Client: A glutamate sits among the greasy helical side chains of my target, a hemerythrin-like domain-containing protein from unclassified Candidatus Omnitrophota.

The target sequence is: MARSYNQAKPILRGLHEQLLNYFARQDQKILDQLYSFYIDDRSSYKLVEFLEHDLKDIKIKLLIFYDKHTGEVADMNARSFPLDFQKFLQEIINRMNVEEEYLFPLLEKLPKEN

The starting nanobody, numbered sequentially, is: QVQLVESGGGLVQAGDSLRLSCAASGRTDSAYGMGWFRQALGKEREFVAVIYLRINLTYYTDSVKGRFTISRDNAKNTVYLQMNSLKPEDTAVYYCARSERRSLILALFPIGYDYWGQGTQVTVSS

Computed backbone of the complex, before any changes:
Amino acid sequence: MARSYNQAKPILRGLHEQLLNYFARQDQKILDQLYSFYIDDRSSYKLVEFLEHDLKDIKIKLLIFYDKHTGEVADMNARSFPLDFQKFLQEIINRMNVEEEYLFPLLEKLPKEN
Amino acid sequence: QVQLVESGGGLVQAGDSLRLSCAASGRTDSAYGMGWFRQALGKEREFVAVIYLRINLTYYTDSVKGRFTISRDNAKNTVYLQMNSLKPEDTAVYYCARSERRSLILALFPIGYDYWGQGTQVTVSS
Repeated sequence: MARSYNQAKPILRGLHEQLLNYFARQDQKILDQLYSFYIDDRSSYKLVEFLEHDLKDIKIKLLIFYDKHTGEVADMNARSFPLDFQKFLQEIINRMNVEEEYLFPLLEKLPKEN
Repeated sequence: QVQLVESGGGLVQAGDSLRLSCAASGRTDSAYGMGWFRQALGKEREFVAVIYLRINLTYYTDSVKGRFTISRDNAKNTVYLQMNSLKPEDTAVYYCARSERRSLILALFPIGYDYWGQGTQVTVSS
């Protein structure tokens, strides 16, 4: 299960901007649908709140990593890059697990559209 | 065992439209997403579009948004990519791919896909 994501590391290193754009777009539409659908289901509603908090936390961590390791300041931070990159990859892996375990089960109960 | 066959590629002029088709055969009940990727000469394979088969969600890379539309025909087990207002920069081999993974973030990357077609060439001349 979690083993399938270990091979993503080299690919994720080069696609940081794609990840930021993805996170920005997911927030606006998906969360609104989930809150509306689960308004009367207290436990699912709390899970949506957790998913929103997790997404916001990851976006902040990715922005901090990107700001620290790109542009002119990147050379000044080169000594911390290996550990910072490992933490960055772990955050992506954590989100993949949250999507599979919690987000998709909630999405699958939404009304089917084409 | 799943097989994907792309069709509809060709040579067109800038501003033209093309519709790519991806016909799937074999086991079809486990798919969560169908995506289109493209690979231009000398470049890496890049994400173009995805449709999540169990939810009403589509996603496009920014450079094709507003011009390309991904859609599905469940009766024919086929996914389409309608490509309008084509530009020379759209020239590439286009690949259809199928994911059995429950992840939105992985669908942006080739590693998130379990099955791939052979590809169809799209060439846009100025």

Consultant: That is target Glu99. Binder CDR3 residues 103 to 105 hydrogen-bond to it, while CDR2 lies by target Ile30, Leu107 and Glu108. All structures and outcomes here are computed, and none is checked by experiment.

Client: Each step edits the parent, the best binder so far. Is p.Ile105Trp deleterious to binding?

Consultant: Yes, it is predicted to be deleterious. Binder Ile105 nestles among target Leu19, Tyr22, Phe23 and Ile92, its backbone bonded to Glu99. Tryptophan yields no reliable placement, perhaps being too bulky.

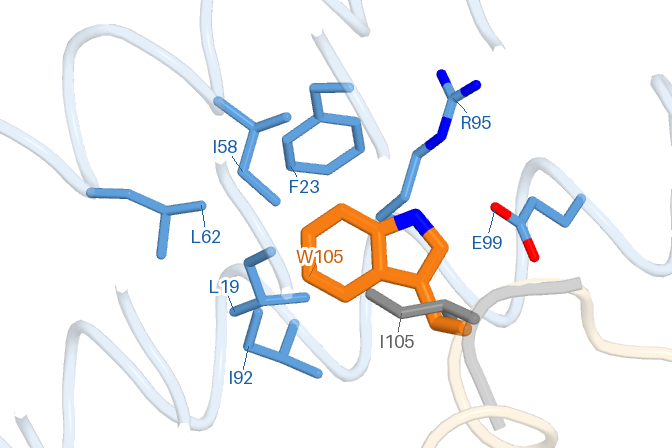
Binder p.Ile105Trp near target Leu19, Phe23 and Ile92, with the old side chain gray, the new orange and the target blue. Dashes in these pictures mark polar contacts in a single prediction; a bond that most other predictions lack is treated as absent in the text.

Client: Would p.Ile55Val/p.Phe109Leu leave it binding any differently?

Consultant: No, essentially no differently in the model. Binder Val55 still touches target Leu107, and binder Leu109, in CDR3, keeps target Leu15 but loses Leu19. The parent stays.

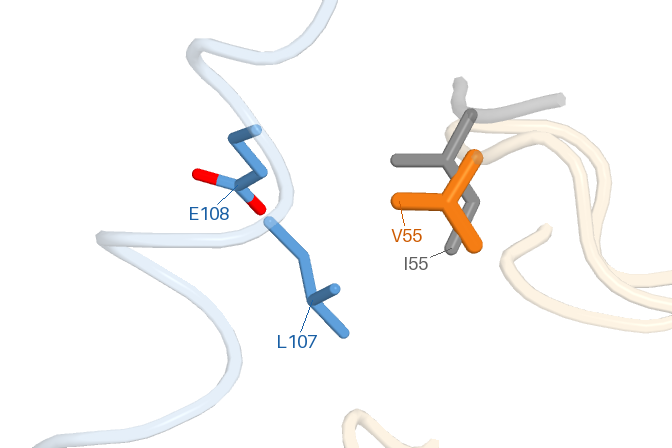
Binder p.Ile55Val beside target Leu107 and Glu108.

Client: Does p.Ile55Val/p.Ile105Leu weaken or strengthen the association?

Consultant: It is predicted to strengthen it, and both edits carry forward. Binder Val55 adds target Glu108. Binder Leu105 keeps target Tyr22 and Glu99, trading Leu19, Phe23 and Ile92 for Arg95. Leucine's branching may fit better, but neither edit is isolated.

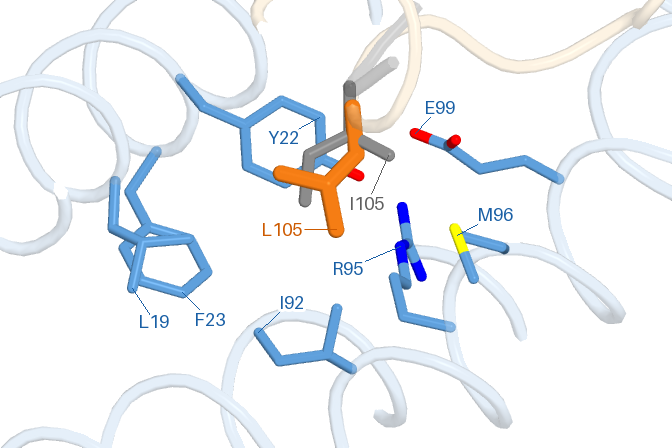
Binder p.Ile105Leu among target Tyr22, Arg95 and Glu99.

Client: Is p.Arg54Asn/p.Arg102Ile a poorer binder than the parent?

Consultant: Yes, far poorer by prediction, with no dependable complex. In the parent, binder Arg54 only grazes target Glu108 and Lys112, while binder Arg102 lies against target Glu100 and Phe104. Removing two positive charges near glutamates may be the cost.

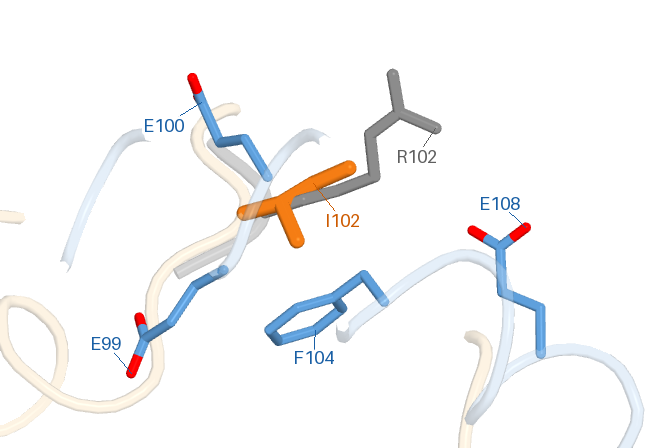
Binder p.Arg102Ile near target Glu100, Phe104 and Glu108.

Client: With p.Ser103Trp/p.Leu106Tyr, does the binder become less sticky?

Consultant: Yes, much less sticky in the model, and its placement is uncertain. Binder Ser103 hydrogen-bonds to target Glu99, and binder Leu106 rests on target Met96. Either new ring could crowd the loop.

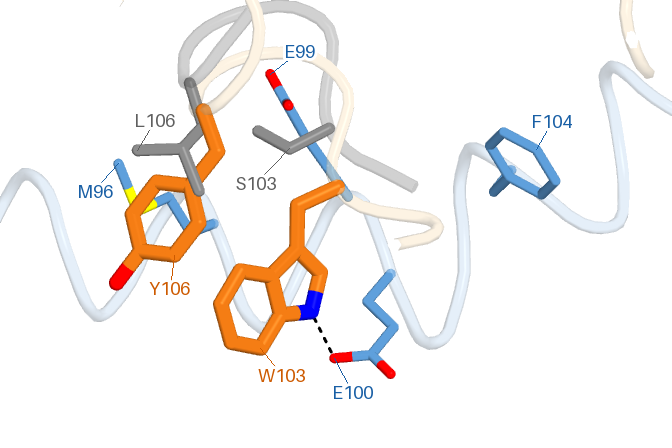
Binder p.Ser103Trp/p.Leu106Tyr by target Met96 and Glu99.

Client: Does p.Leu104His/p.Leu105Glu still hold on as well?

Consultant: No, it is expected to hold far less well, with no trustworthy arrangement. The parent's leucines cover target Leu103, Phe104 and Tyr22, and their backbones bond to Glu99. Polar replacements probably suit this greasy patch poorly, and glutamate could repel Glu99.

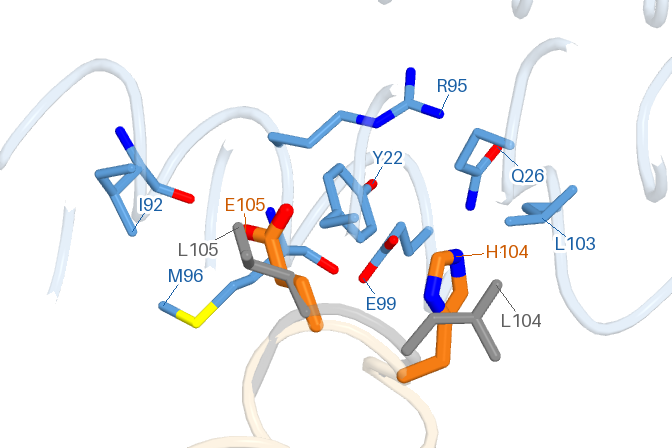
Binder p.Leu104His/p.Leu105Glu, laid onto the parent's pose, near target Tyr22, Glu99 and Leu103.

Client: Is p.Tyr32Arg/p.Leu104Asn deleterious?

Consultant: Yes, severely in the prediction, which settles on no clear binding mode. Binder Tyr32, in CDR1, merely brushes target Glu108, whereas binder Leu104 covers target Leu103 and Phe104. I suspect the polar residue at 104, though again it comes paired.

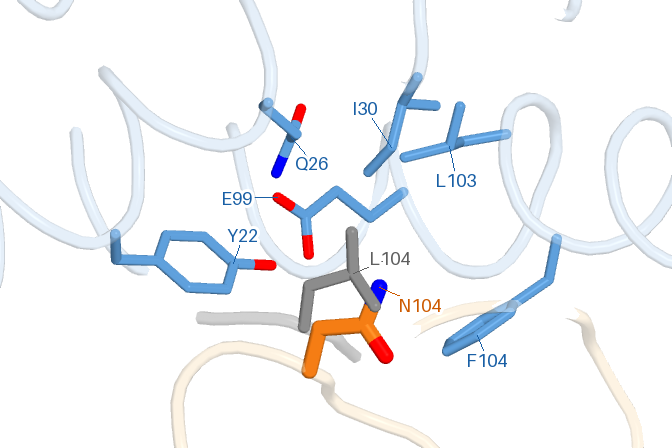
Binder p.Leu104Asn near target Leu103 and Phe104.

Client: Would p.Leu57Ile bind any differently?

Consultant: Yes, more strongly by prediction, so it is kept. Binder Ile57 retains target Ile30 and adds Leu107. Nearby, the backbones of binder Thr58 and Tyr60 now bond to target Arg25 and Asn21 respectively, with Tyr60 releasing Arg25. Branching closer to the backbone may seat this strand better.

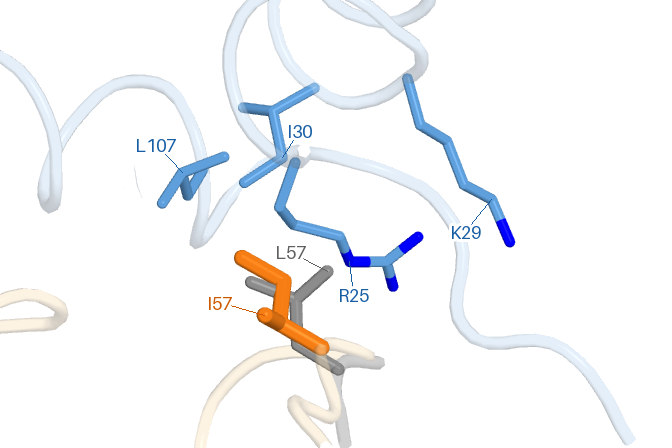
Binder p.Leu57Ile near target Ile30 and Leu107.

Client: Does p.Asn56Glu/p.Leu104Phe weaken or strengthen the association?

Consultant: It weakens it in the model. Binder Asn56 hydrogen-bonds to target Glu113, but glutamate there finds no lasting partner, possibly through repulsion. The binder's new Phe104 keeps the leucine's contacts and reaches target Leu107, which binder Ile57 loses. Either edit could be responsible.

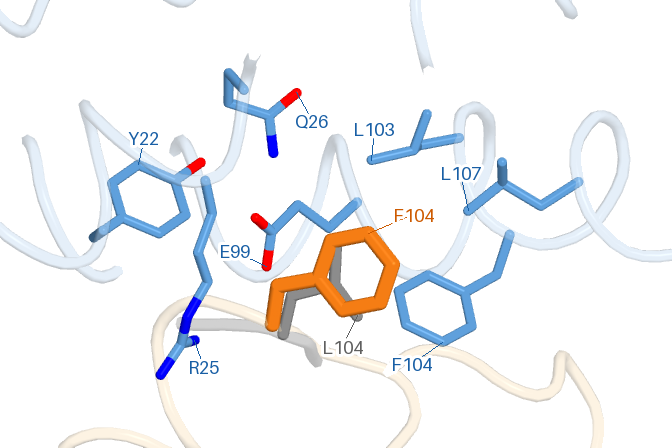
Binder p.Leu104Phe among target Tyr22, Leu103, Phe104 and Leu107.

Client: Is p.Arg102Val a poorer binder?

Consultant: Yes, it is predicted to be far poorer. Valine touches target Glu100 and Phe104 but cannot replace arginine's salt bridge to Glu108. The backbone bonds from binder Thr58 and Tyr60 also vanish. This lone edit suggests that position 102 needs arginine's charge, reach or both.

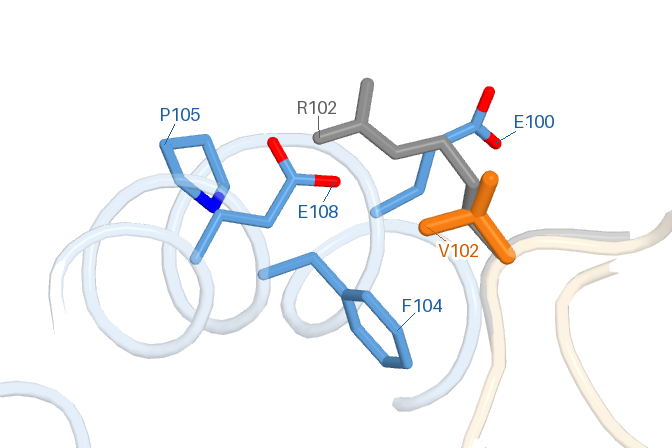
Binder p.Arg102Val near target Glu100, Phe104 and Glu108.

Client: With p.Leu106Pro/p.Leu108Phe, does it become less sticky?

Consultant: Yes, less sticky by prediction. Binder Pro106 still meets target Met96, while binder Phe108 keeps target Tyr22 but gives up Gln18. Binder Thr61 also loses its bond to Gln18. Proline's rigidity or the ring's bulk may distort CDR3.

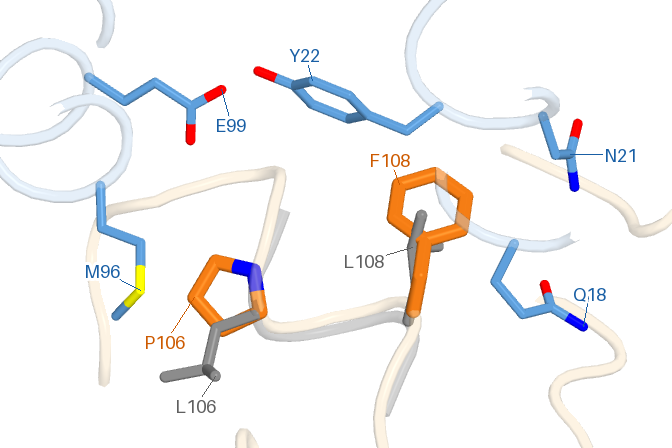
Binder p.Leu106Pro/p.Leu108Phe near target Gln18, Tyr22 and Met96.

Client: Does p.Tyr32Arg/p.Tyr52Phe hold on as well as before?

Consultant: Yes, and even better in the model, so both edits stay. Binder residue 32 leaves target Phe104 and has no regular partner. Binder residue 52, in CDR2, goes from skimming that ring to resting against it. Shedding the hydroxyl may allow closer nonpolar contact.

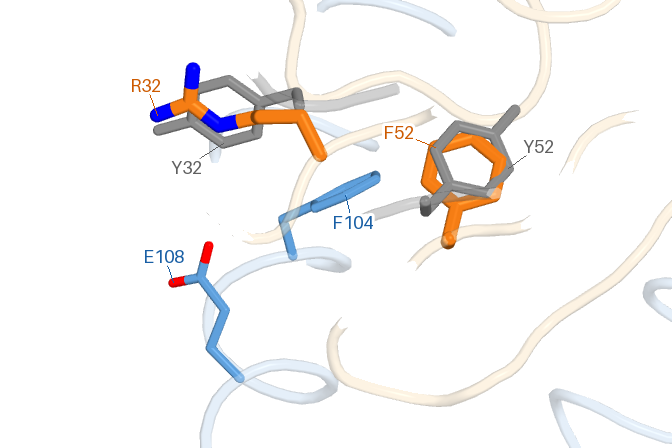
Binder p.Tyr32Arg/p.Tyr52Phe near target Phe104 and Glu108.

Client: Is p.Arg32Tyr/p.Phe109Leu deleterious?

Consultant: No, it is predicted to be neutral, and the parent stays. Binder Tyr32 regains target Phe104, while binder Leu109 keeps target Leu15 and drops Gln18. The two changes could be minor or could cancel.

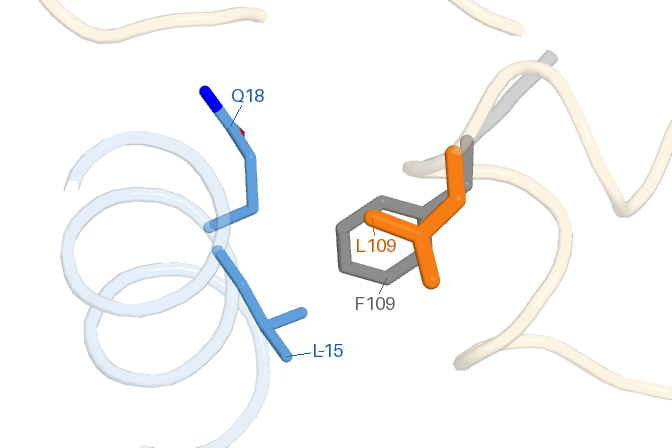
Binder p.Phe109Leu beside target Leu15 and Gln18.

Client: Would p.Phe109Leu alone bind any differently?

Consultant: No, essentially no differently by prediction, so it is not kept. Again target Leu15 is retained and Gln18 lost, so the ring seems dispensable. Together with the previous step, this suggests binder position 32 matters little and Phe52 likelier explains their joint gain.

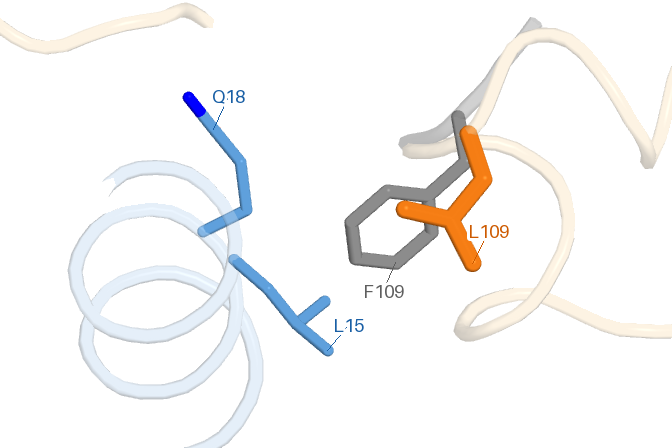
Binder p.Phe109Leu near target Leu15 and Gln18.

Client: Does p.Phe52Trp/p.Leu108Ile weaken or strengthen the association?

Consultant: It is predicted to weaken it greatly. Binder Trp52 still meets target Phe104, while binder Ile108 keeps target Gln18 but loses Tyr22, and binder Phe109 slips off Gln18. These modest contact changes don't explain so large a drop.

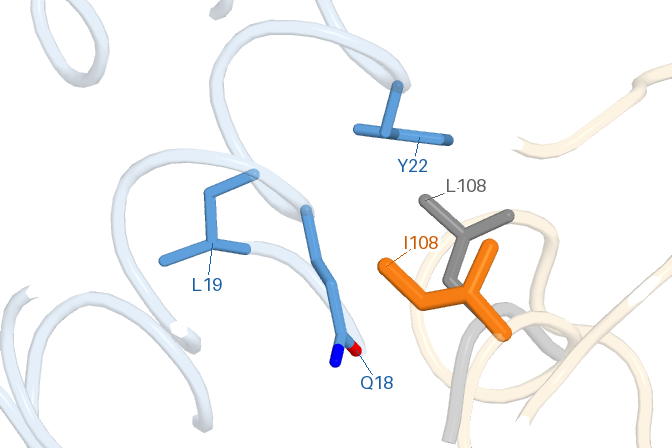
Binder p.Leu108Ile near target Gln18 and Tyr22.

Client: Is p.Val55Ile/p.Phe109His a poorer binder?

Consultant: No, it is a better binder in the model, and both edits are kept. Binder Ile55 retains target Leu107 and exchanges Leu110 for Phe104 and Glu108. Binder His109 keeps target Leu15 and Gln18. The nanobody shifts: its Arg54 swaps a like-charged neighbor, target Lys112, for a salt bridge with Glu108, its Tyr59 bonds to target Arg25, and its Ile57 leaves target Ile30. Neither edit can take sole credit.

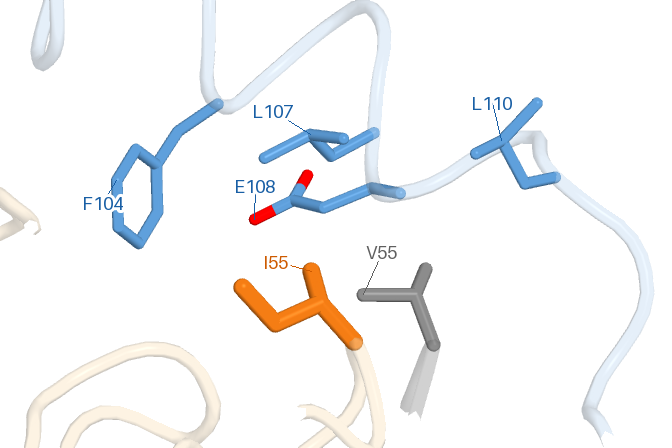
Binder p.Val55Ile among target Phe104, Leu107, Glu108 and Leu110.

Client: Which design is best overall?

Consultant: This one, which differs from the start by p.Tyr32Arg/p.Tyr52Phe/p.Leu57Ile/p.Ile105Leu/p.Phe109His. It is predicted to bind far better, with a confidently modeled interface.

Its sequence is: QVQLVESGGGLVQAGDSLRLSCAASGRTDSARGMGWFRQALGKEREFVAVIFLRINITYYTDSVKGRFTISRDNAKNTVYLQMNSLKPEDTAVYYCARSERRSLLLALHPIGYDYWGQGTQVTVSS

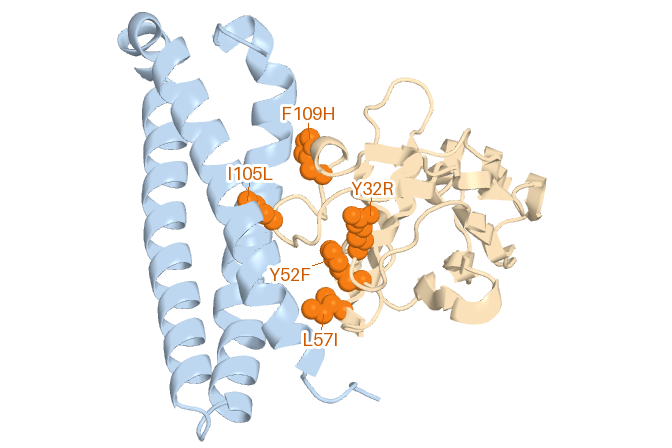
The whole final complex, with the target pale blue, the binder pale orange and side chains that differ from the start as orange spheres.

Client: What does this target want from a binder?

Consultant: The predictions favor a CDR3 that grips target Glu99 through binder Ser103 and the backbones of 104 and 105. They favor leucines at binder 104, 105, 106 and 108, along the surface running from target Phe104 past Met96 and Tyr22 to Gln18. They also favor arginine at binder 102, which ends up paired with target Glu100, while binder Arg54 pairs with target Glu108.

In CDR2, the preference is for Phe52 and Ile55 against target Phe104, and isoleucine over leucine at 57. Binder positions 32 and 109 look more tolerant. The predictions argue against tryptophan at 105 and valine at 102. Less certainly, since those edits come paired, they disfavor polar residues at 104 and 105, large rings at 103, 106 and 108, and an acid at binder 56 facing target Glu113.